Reading a Binding Site: A Nanobody against an ACT Domain-Containing Protein

A tryptophan on a helix is the landmark of this site. It offers a broad aromatic face, with glutamates and an arginine close by on the same stretch of chain. The target is an ACT domain-containing protein from Paenibacillus, and the binder is a nanobody, a single antibody domain that makes contact mostly through three loops, CDR1 to CDR3.

Target sequence: MRTHVLSILLERRPQALQRVTGLLSRGNVDVERWVLGMGDEKDEWQVVLAIRADNTGLNWLIQRLDRQLEVTTVTCCDWKDPEIREWVSRVTGLPCERED

Starting nanobody: QVKLEESGGGLVQAGGSLRLSCAASGRTFRGLDMGWFRQTPGKERELVAAIISLTGGTHYADSVKGRFTISRDNAKSTVYLQMNSLKPEDTAVYYCAALDLRNFKTYWGPGTQVTVSS

Here is the predicted structure of the unmutated complex.
Amino acid sequence: MRTHVLSILLERRPQALQRVTGLLSRGNVDVERWVLGMGDEKDEWQVVLAIRADNTGLNWLIQRLDRQLEVTTVTCCDWKDPEIREWVSRVTGLPCERED
Amino acid sequence: QVKLEESGGGLVQAGGSLRLSCAASGRTFRGLDMGWFRQTPGKERELVAAIISLTGGTHYADSVKGRFTISRDNAKSTVYLQMNSLKPEDTAVYYCAALDLRNFKTYWGPGTQVTVSS
């Protein structure tokens, strides 16, 4: 079980959010933080998720998200990069220093 | 890719003010978290201020709260740092920095020197 931070870009439609949350409820992942906002384009939402999962749970979730028509992009953060941790901490509200 | 270019640095007396600008070119500016870091020789750089695209929130280091203000102008693809009540301790190279939350890539400007004399 490790902390993973994902960025999910999706179409700005409620059905897209329902698909994402449905996958989270089916997966063996523990969602610690959920931040939703407007993406780069007006018709796009962005979700930043902080989750705890093992590699199997993470891989399953990513594969399923990538299959959704409404999901444009799924990217996982390298939490060990010090510069990334500074920014990700400010986005998620999680402390910079975390034990995996 | 994103290119960042700082301006507005220089020499100022303690108690004075400076306004730093950082122009961004390339990728769409709205999707970037933007911020300012500073570094003195022999020390690690520190985050001074950030503006978070996703939430609209701002963050300041304790040492600059109440004195510095970060802002952005999306039409000009520019982020600003208004620095008031400057102290000699604020002397450093100031770097504009950005994070693209879509791919978690970071970008840095070349830096601009701020020198605060007593």

Residues are numbered sequentially along each chain. All structures and outcomes here are computed, not measured, and experiments could show different effects on binding.

The landmark is target Trp87. In the starting model, nanobody Asp33, Phe37 and Leu99 pack against it. Nanobody Phe104 covers a mostly greasy patch formed by target Val5, Leu6, Ser7, Thr75, Cys76, Cys77 and Val88. Nanobody Arg102 forms salt bridges with target Asp40 and Glu44. Every mutation below is in the nanobody, and each mutant is compared with the working design of that moment.

1. Problem: A mutant combines Asp33Ser in CDR1 with Phe104Val in CDR3. Can smaller side chains do the same work?
Solution: The modelled interaction gets much weaker, and the model no longer places the nanobody with confidence. Asp33 had packed on target Trp87, and Phe104 on the patch from Val5 to Val88. Valine probably covers too little of that patch, though the two mutations are not separated.

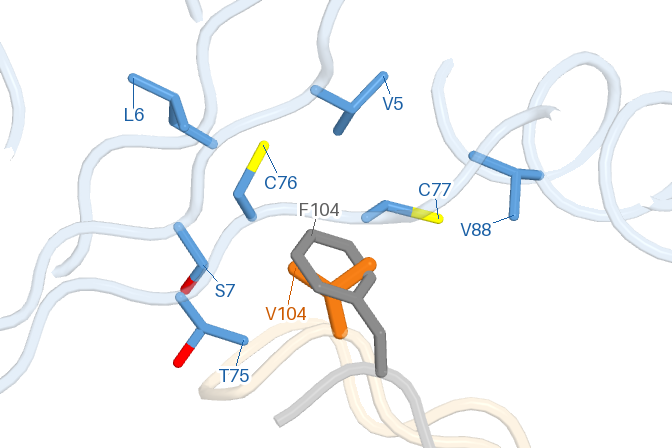
Phe104Val, with the old side chain in gray, the new one in orange, and target Val5, Leu6, Ser7, Thr75, Cys76, Cys77 and Val88 in blue. In every panel, a dashed line is a polar contact in that particular model; only those that persist from model to model count as bonds in the text.

2. Problem: Now try Leu54Trp in CDR2 with Ala97Leu and Phe104Asn in CDR3. Does added bulk make up for a polar residue at 104?
Solution: This mutant is predicted to be strongly deleterious, with no reliable placement. Leu54 had packed on target Val35, Gly37 and Val48, while Ala97 only grazed Trp87. Asparagine is polar and likely suits the greasy patch under Phe104 poorly, but any of the three could contribute.

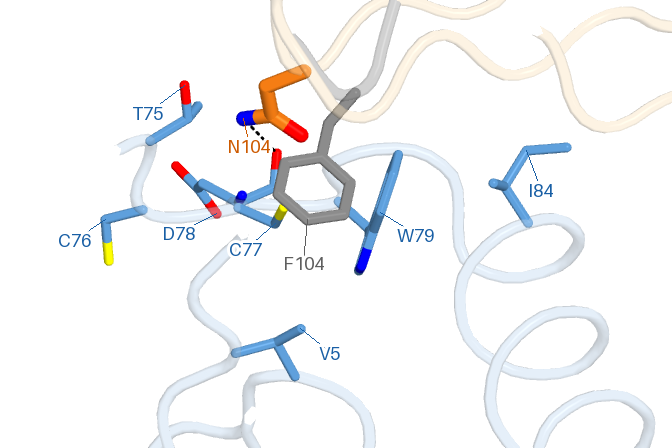
Phe104Asn beside target Val5, Thr75, Cys76, Cys77, Asp78, Trp79 and Ile84.

3. Problem: The next mutant pairs Thr28His in CDR1 with Phe104Lys. What does a positive charge do at 104?
Solution: It underperforms badly in silico, and the predicted pose cannot be trusted. Thr28 had made only slight contact with target Asp40, so little was at stake there. The likelier trouble is lysine's charge, set where Phe104 had met greasy side chains.

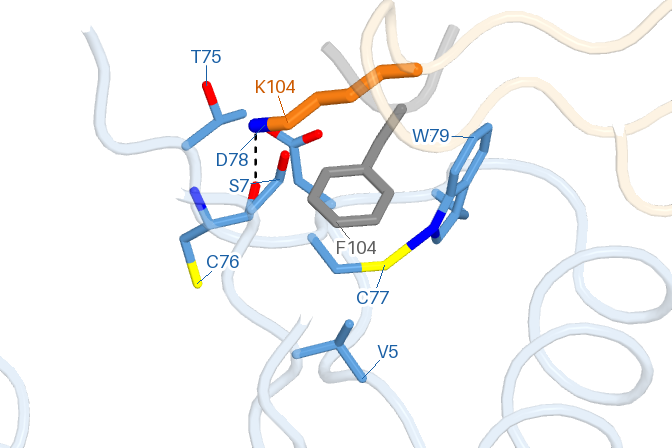
Phe104Lys beside target Val5, Ser7, Thr75, Cys76, Cys77, Asp78 and Trp79.

4. Problem: Leave Phe104 alone and change its surroundings: His59Phe in CDR2, with Ala98Asp and Leu99Val in CDR3. Is the hydrogen bond from His59 to target Arg90 worth keeping?
Solution: The mutant outperforms in silico, and all three mutations enter the working design. Phe59 still packs on target Arg90 without that hydrogen bond, Val99 still packs on Trp87, and Asp98 has no steady contact. Elsewhere, Asp33 gains a hydrogen bond to Trp87, Leu101 packs on Trp87 and Phe37 on Glu83, while Arg102 loses its salt bridge with Glu44. Fuller contact around Trp87 may explain the gain, but no single mutation can claim it.

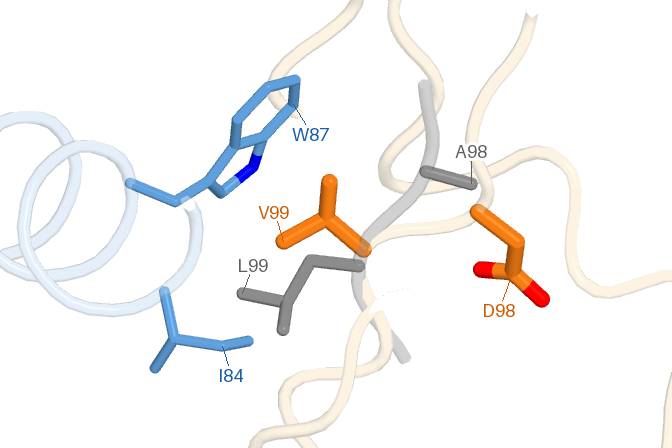
Leu99Val and Ala98Asp beside target Ile84 and Trp87.

5. Problem: Leu101Asn is a single change in CDR3. Leu101 bonds to the target through its backbone, so does its side chain matter?
Solution: Predicted affinity is far lower, and confidence in the pose is lost. Leu101's backbone had hydrogen-bonded to target Ser7 and Gln46, while its side chain packed on Trp87 and Val91. Asparagine still has a backbone, so the likely cost is a polar group in place of a greasy one.

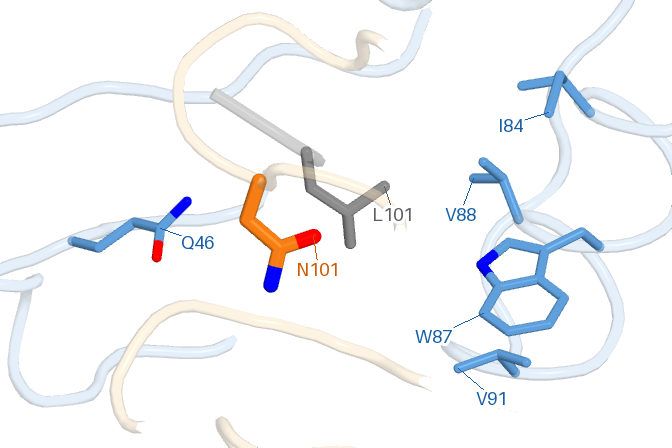
Leu101Asn beside target Gln46, Ile84, Trp87, Val88 and Val91.

6. Problem: Three mutations arrive together: Leu32Arg and Asp33Glu in CDR1, and Phe104Ile in CDR3. Is a greasy but non-aromatic residue enough at 104?
Solution: The mutant is expected to hurt binding severely, with no dependable pose. Phe104 had by now added target Ile84 to its patch, and Asp33 had both packed on and hydrogen-bonded to Trp87. Isoleucine keeps the greasy character but lacks the aromatic ring, which may matter. The test cannot judge Asp33Glu alone.

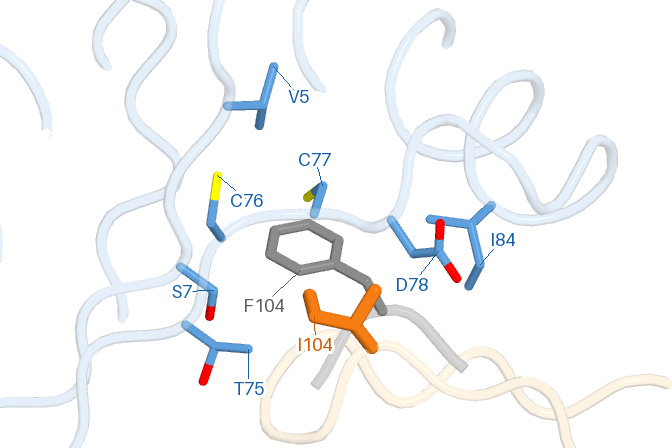
Phe104Ile beside target Val5, Ser7, Thr75, Cys76, Cys77, Asp78 and Ile84.

7. Problem: Consider Leu54Ala, Arg102Ser and Phe104Gln, which touch CDR2 and CDR3. How much can be trimmed at once?
Solution: The modelled interaction weakens greatly, and the placement becomes unreliable. Leu54 had packed on target Gly37, Val48 and Val91. Arg102 had paired with Asp40, packed on Leu9 and bonded to Thr75 through its backbone. Serine has no charge to pair with Asp40, a probable part of the loss, but the three effects are mixed.

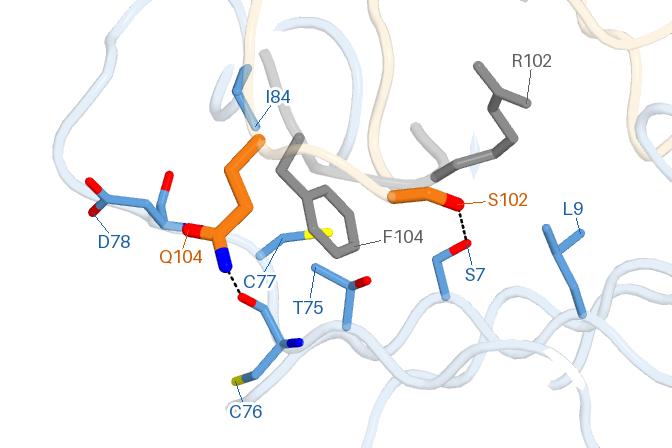
Phe104Gln and Arg102Ser beside target Ser7, Leu9, Thr75, Cys76, Cys77, Asp78 and Ile84.

8. Problem: This mutant keeps Phe104 but carries Leu54Lys, Asp100Ser and Arg102Asn. Is the phenylalanine sufficient by itself?
Solution: It is predicted to be highly deleterious, again without a confident pose. Asp100 had made only faint contact with target Ile84. The larger losses are Leu54's greasy contacts and Arg102's salt bridge with Asp40. Lysine brings charge to the first and asparagine removes it from the second, so either could plausibly do harm.

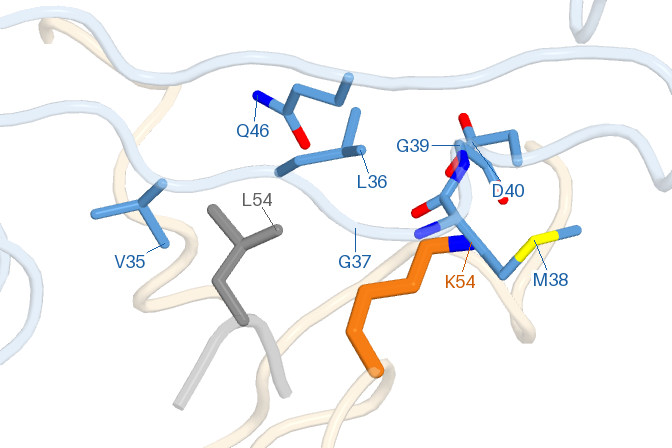
Leu54Lys, laid onto the earlier design's pose, beside target Val35, Leu36, Gly37, Met38, Gly39, Asp40 and Gln46.

9. Problem: Phe104Arg comes alone, with nothing else to blame or thank. Can a long side chain succeed through reach?
Solution: No; it falls far behind the working design in silico, and the model loses its confident pose. Phe104 had packed on target Val5, Leu6, Ser7, Thr75, Cys76, Cys77, Ile84 and Val88. Arginine is long enough to touch much of this, but its charge is probably unwelcome there.

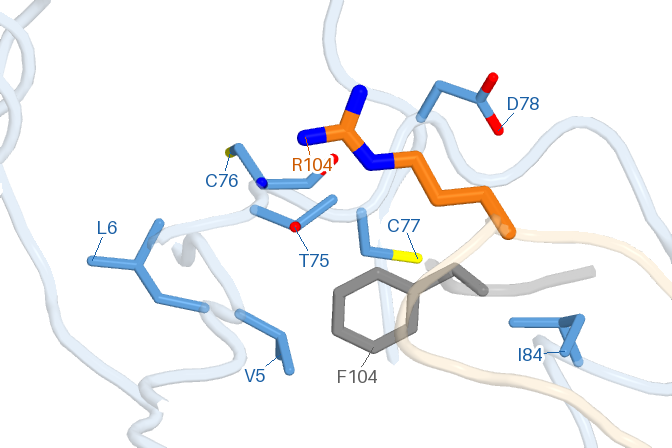
Phe104Arg, laid onto the earlier design's pose, beside target Val5, Leu6, Thr75, Cys76, Cys77, Asp78 and Ile84.

10. Problem: Larger side chains go in at Leu32Tyr, Ala50Leu and Leu101Tyr, one in each CDR. Does more surface mean more contact?
Solution: Predicted affinity drops sharply. Leu50 does add packing on target Arg90 to that on Trp87, and Arg102 regains its salt bridge with Glu44. Tyr32 still only brushes Asp40. Tyr101, however, keeps its backbone bond to Ser7 but loses the one to Gln46, and packs on Gln46 instead of Trp87 and Val91. Nanobody Leu47 and Ile52 also leave Trp87. Bulk probably disturbs the fit around that tryptophan.

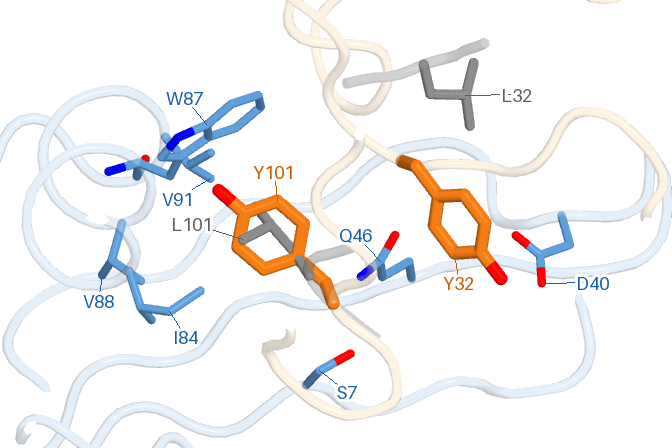
Leu101Tyr and Leu32Tyr beside target Ser7, Asp40, Gln46, Ile84, Trp87, Val88 and Val91.

11. Problem: Thr106Ile is a single swap near the end of CDR3. Thr106 now hydrogen-bonds to target Asp81 through both backbone and side chain. Should it be kept?
Solution: The mutation is predicted to be beneficial and joins the working design. Those bonds disappear, and Ile106 packs on target Glu83 and Ile84 instead, with nanobody Arg45 also packing on Glu83. Asp33's hydrogen bond and Leu101's packing at Trp87 are lost, yet the balance is favorable. Greasy contact with Ile84 is a likely reason.

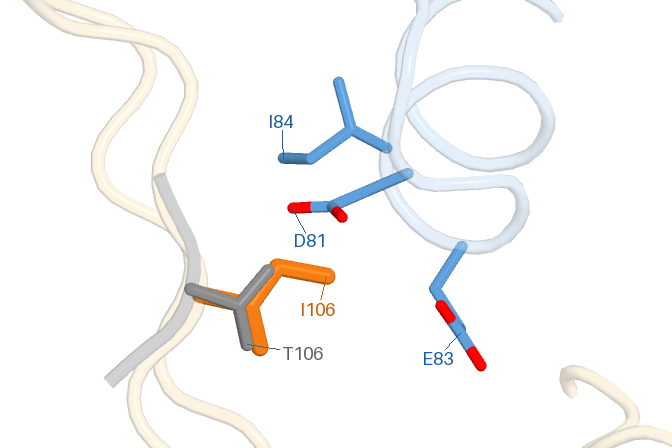
Thr106Ile beside target Asp81, Glu83 and Ile84.

12. Problem: Phe59His and Val99Leu restore two starting residues, while Ile106Ala shortens the newest one. Does the working design need its changes?
Solution: The mutant underperforms in silico. His59 still packs on target Arg90, and Leu99 reaches Ile84 as well as Trp87, but Ala106 barely meets Glu83 and Ile84. Nanobody Phe37 and Arg45 lose Glu83, and Leu47 leaves Trp87 for other contacts. Alanine's small size is a reasonable suspect, though the test does not isolate it.

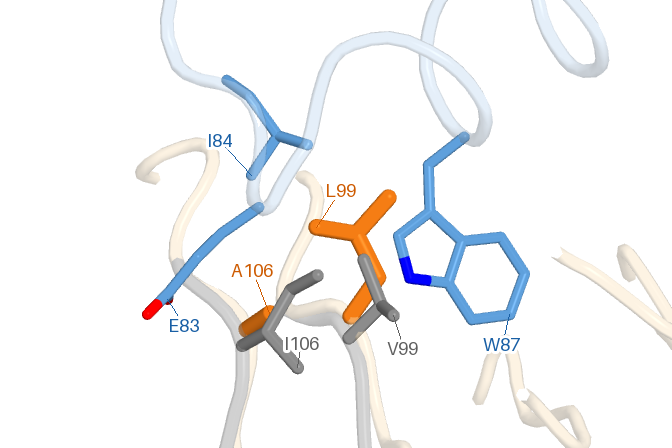
Val99Leu and Ile106Ala beside target Glu83, Ile84 and Trp87.

13. Problem: Asp33Glu returns, this time with Leu54Met in CDR2. What might one extra carbon and a more flexible side chain offer?
Solution: The modelled interaction gets stronger, and both mutations are carried forward. Asp33 had come to touch target Trp87 only lightly; Glu33 packs on it and hydrogen-bonds to it. Met54 holds Val35, Gly37 and Val48 but gives up Gln46, and Ile52 gains Val91. The longer acid's better contact may be the cause, but the pair is untested separately.

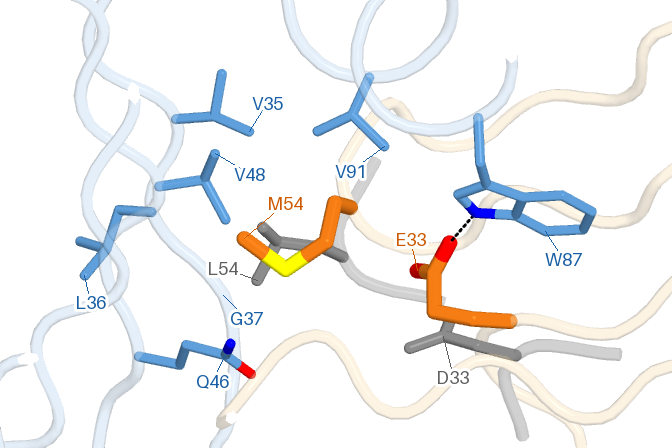
Leu54Met and Asp33Glu beside target Val35, Leu36, Gly37, Gln46, Val48, Trp87 and Val91.

14. Problem: Thr55Asp, alone, puts a negative charge at the edge of CDR2. Is this position free to vary?
Solution: The change is expected to hurt. Thr55 had packed on target Val91, whereas Asp55 holds no steady contact, and Arg45 stops packing on Glu83. A charged side chain is probably a poor neighbor for a valine.

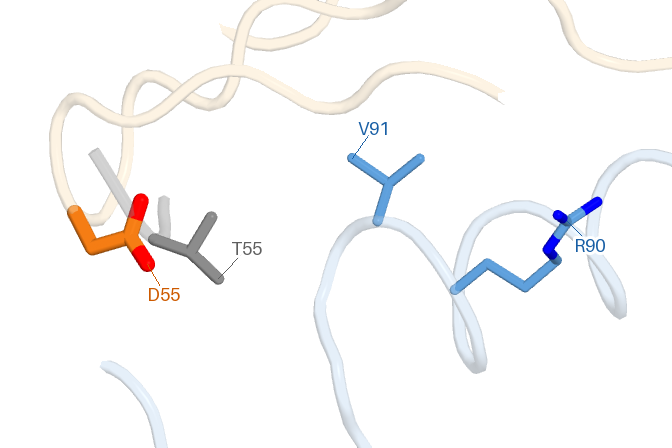
Thr55Asp beside target Arg90 and Val91.

15. Problem: Ile106Gln keeps a fair length but swaps grease for polarity. Which matters more here?
Solution: Predicted affinity is much lower. Ile106 had packed on target Glu83 and Ile84, while Gln106 has only weak contact with them and with Trp87. Glu33's hydrogen bond to Trp87, Leu47's packing there and Arg45's packing on Glu83 also vanish. Polarity beside Ile84 is the likely fault.

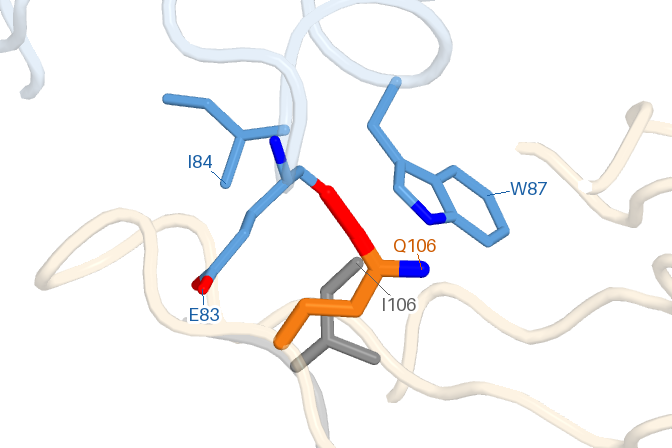
Ile106Gln beside target Glu83, Ile84 and Trp87.

16. Problem: Two ringed side chains enter, Ile52Tyr in CDR2 and Leu101His in CDR3. Would rings suit a site built around a tryptophan?
Solution: The mutant is predicted to be strongly deleterious, and its pose is uncertain. Ile52 had packed on target Trp87, Arg90 and Val91, and Leu101's backbone had bonded to Ser7 and Gln46. Histidine is more polar than leucine, which may count against it, but the share of each mutation is unknown.

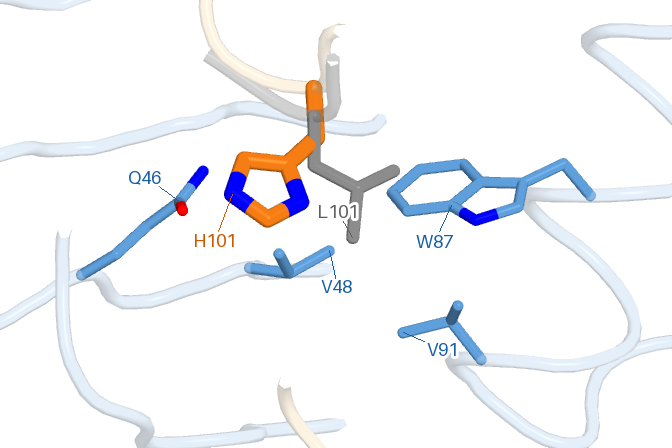
Leu101His beside target Gln46, Val48, Trp87 and Val91.

17. Problem: Met54Arg is tested alone. Could a new polar contact repay the loss of a greasy one?
Solution: It does not; the mutant does far worse in silico. Arg54 gains a hydrogen bond to target Gln46 but gives up Met54's packing on Val35, Gly37 and Val48, and Ile52 loses Trp87. Charge next to those valines probably costs more than the bond returns.

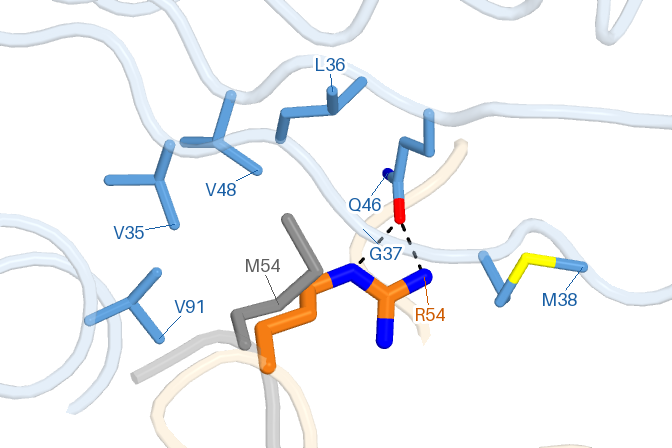
Met54Arg beside target Val35, Leu36, Gly37, Met38, Gln46, Val48 and Val91.

18. Problem: Val99Gln, Leu101Arg and Phe104Trp fill CDR3 with larger side chains. Is a bigger aromatic ring welcome at 104?
Solution: The modelled interaction is much weaker, although the new contacts look rich. Trp104 keeps most of the patch and hydrogen-bonds to target Thr75. Arg101 pairs with Asp40 and bonds to Gln46 and the backbone of Met38. Gln99 still packs on Trp87, but Glu33's hydrogen bond and Ile52's packing there are lost. The contacts do not fully explain so large a drop.

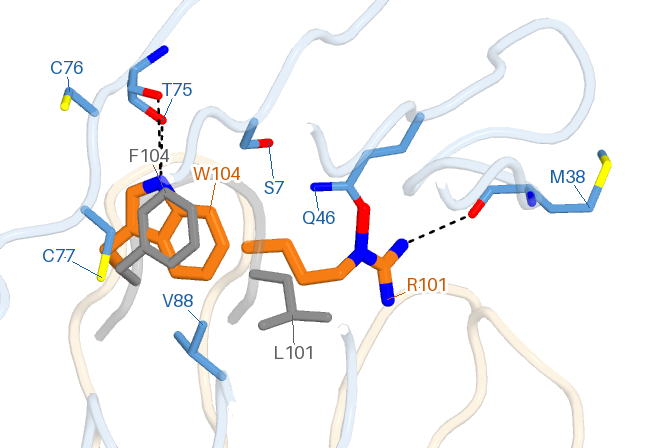
Phe104Trp and Leu101Arg beside target Ser7, Met38, Gln46, Thr75, Cys76, Cys77 and Val88.

19. Problem: Ile106Leu exchanges one greasy side chain for another of the same size. Are they equivalent?
Solution: Not in this model, where the mutant is predicted to be deleterious. Leu106 packs on target Glu83 and Ile84 just as Ile106 does, so the listed contacts give no reason. The difference in branching may matter, but that is only a guess.

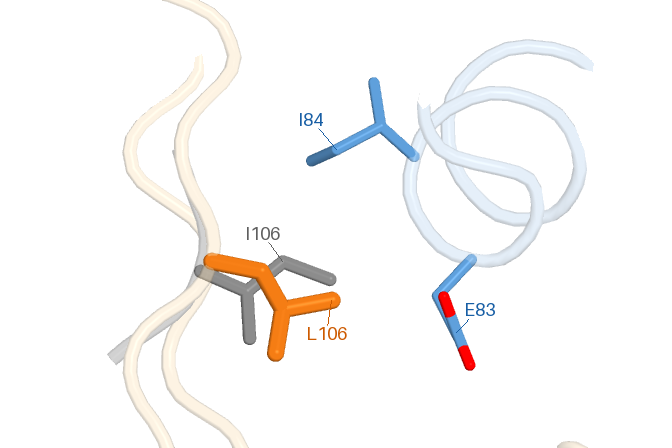
Ile106Leu beside target Glu83 and Ile84.

The best design overall is therefore the working design from problem 13, with Asp33Glu, Leu54Met, His59Phe, Ala98Asp, Leu99Val and Thr106Ile. Its predicted affinity is far higher than that of the start.

Final nanobody: QVKLEESGGGLVQAGGSLRLSCAASGRTFRGLEMGWFRQTPGKERELVAAIISMTGGTFYADSVKGRFTISRDNAKSTVYLQMNSLKPEDTAVYYCADVDLRNFKIYWGPGTQVTVSS

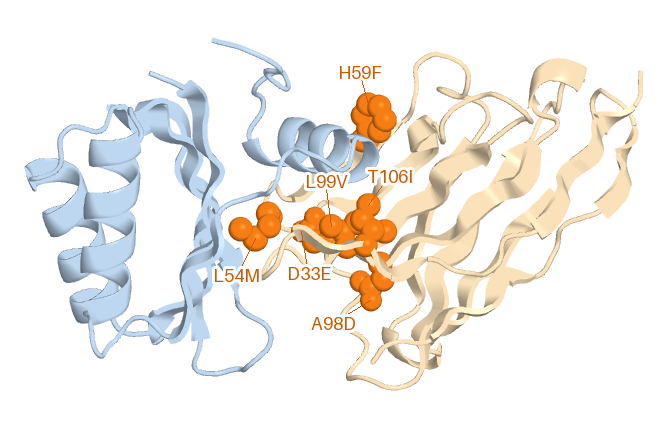
The whole final complex, with the target in pale blue, the nanobody in pale orange, and side chains that differ from the start as orange spheres.

What this target wants from a binder

The predictions favor a greasy core with a few well-placed charges. At position 104, keep phenylalanine for the patch around target Val5, Cys77 and Val88. Every replacement tried does far worse, though only arginine is tested alone. At 101, keep leucine: asparagine fails alone, and tyrosine, histidine and arginine fail in company.

At 106, isoleucine is favored beside target Glu83 and Ile84. Threonine, leucine and glutamine are each less favorable in single comparisons, and alanine is doubtful. At 54, a greasy side chain suits Val35 and Val48; arginine alone is strongly disfavored, and methionine appears in the best design.

Around target Trp87, the best design uses Glu33, Val99, Ile52 and framework Phe37, with Phe59 packing on Arg90. These choices are less certain, because their mutations always came in combinations. Arg102, which pairs with target Asp40, also looks worth keeping, though its replacements were never tested alone. At 55, threonine is preferred to aspartate beside Val91.

Above all, avoid placing charge or polarity against the greasy patches, and do not assume that added bulk or extra hydrogen bonds will improve the predicted fit.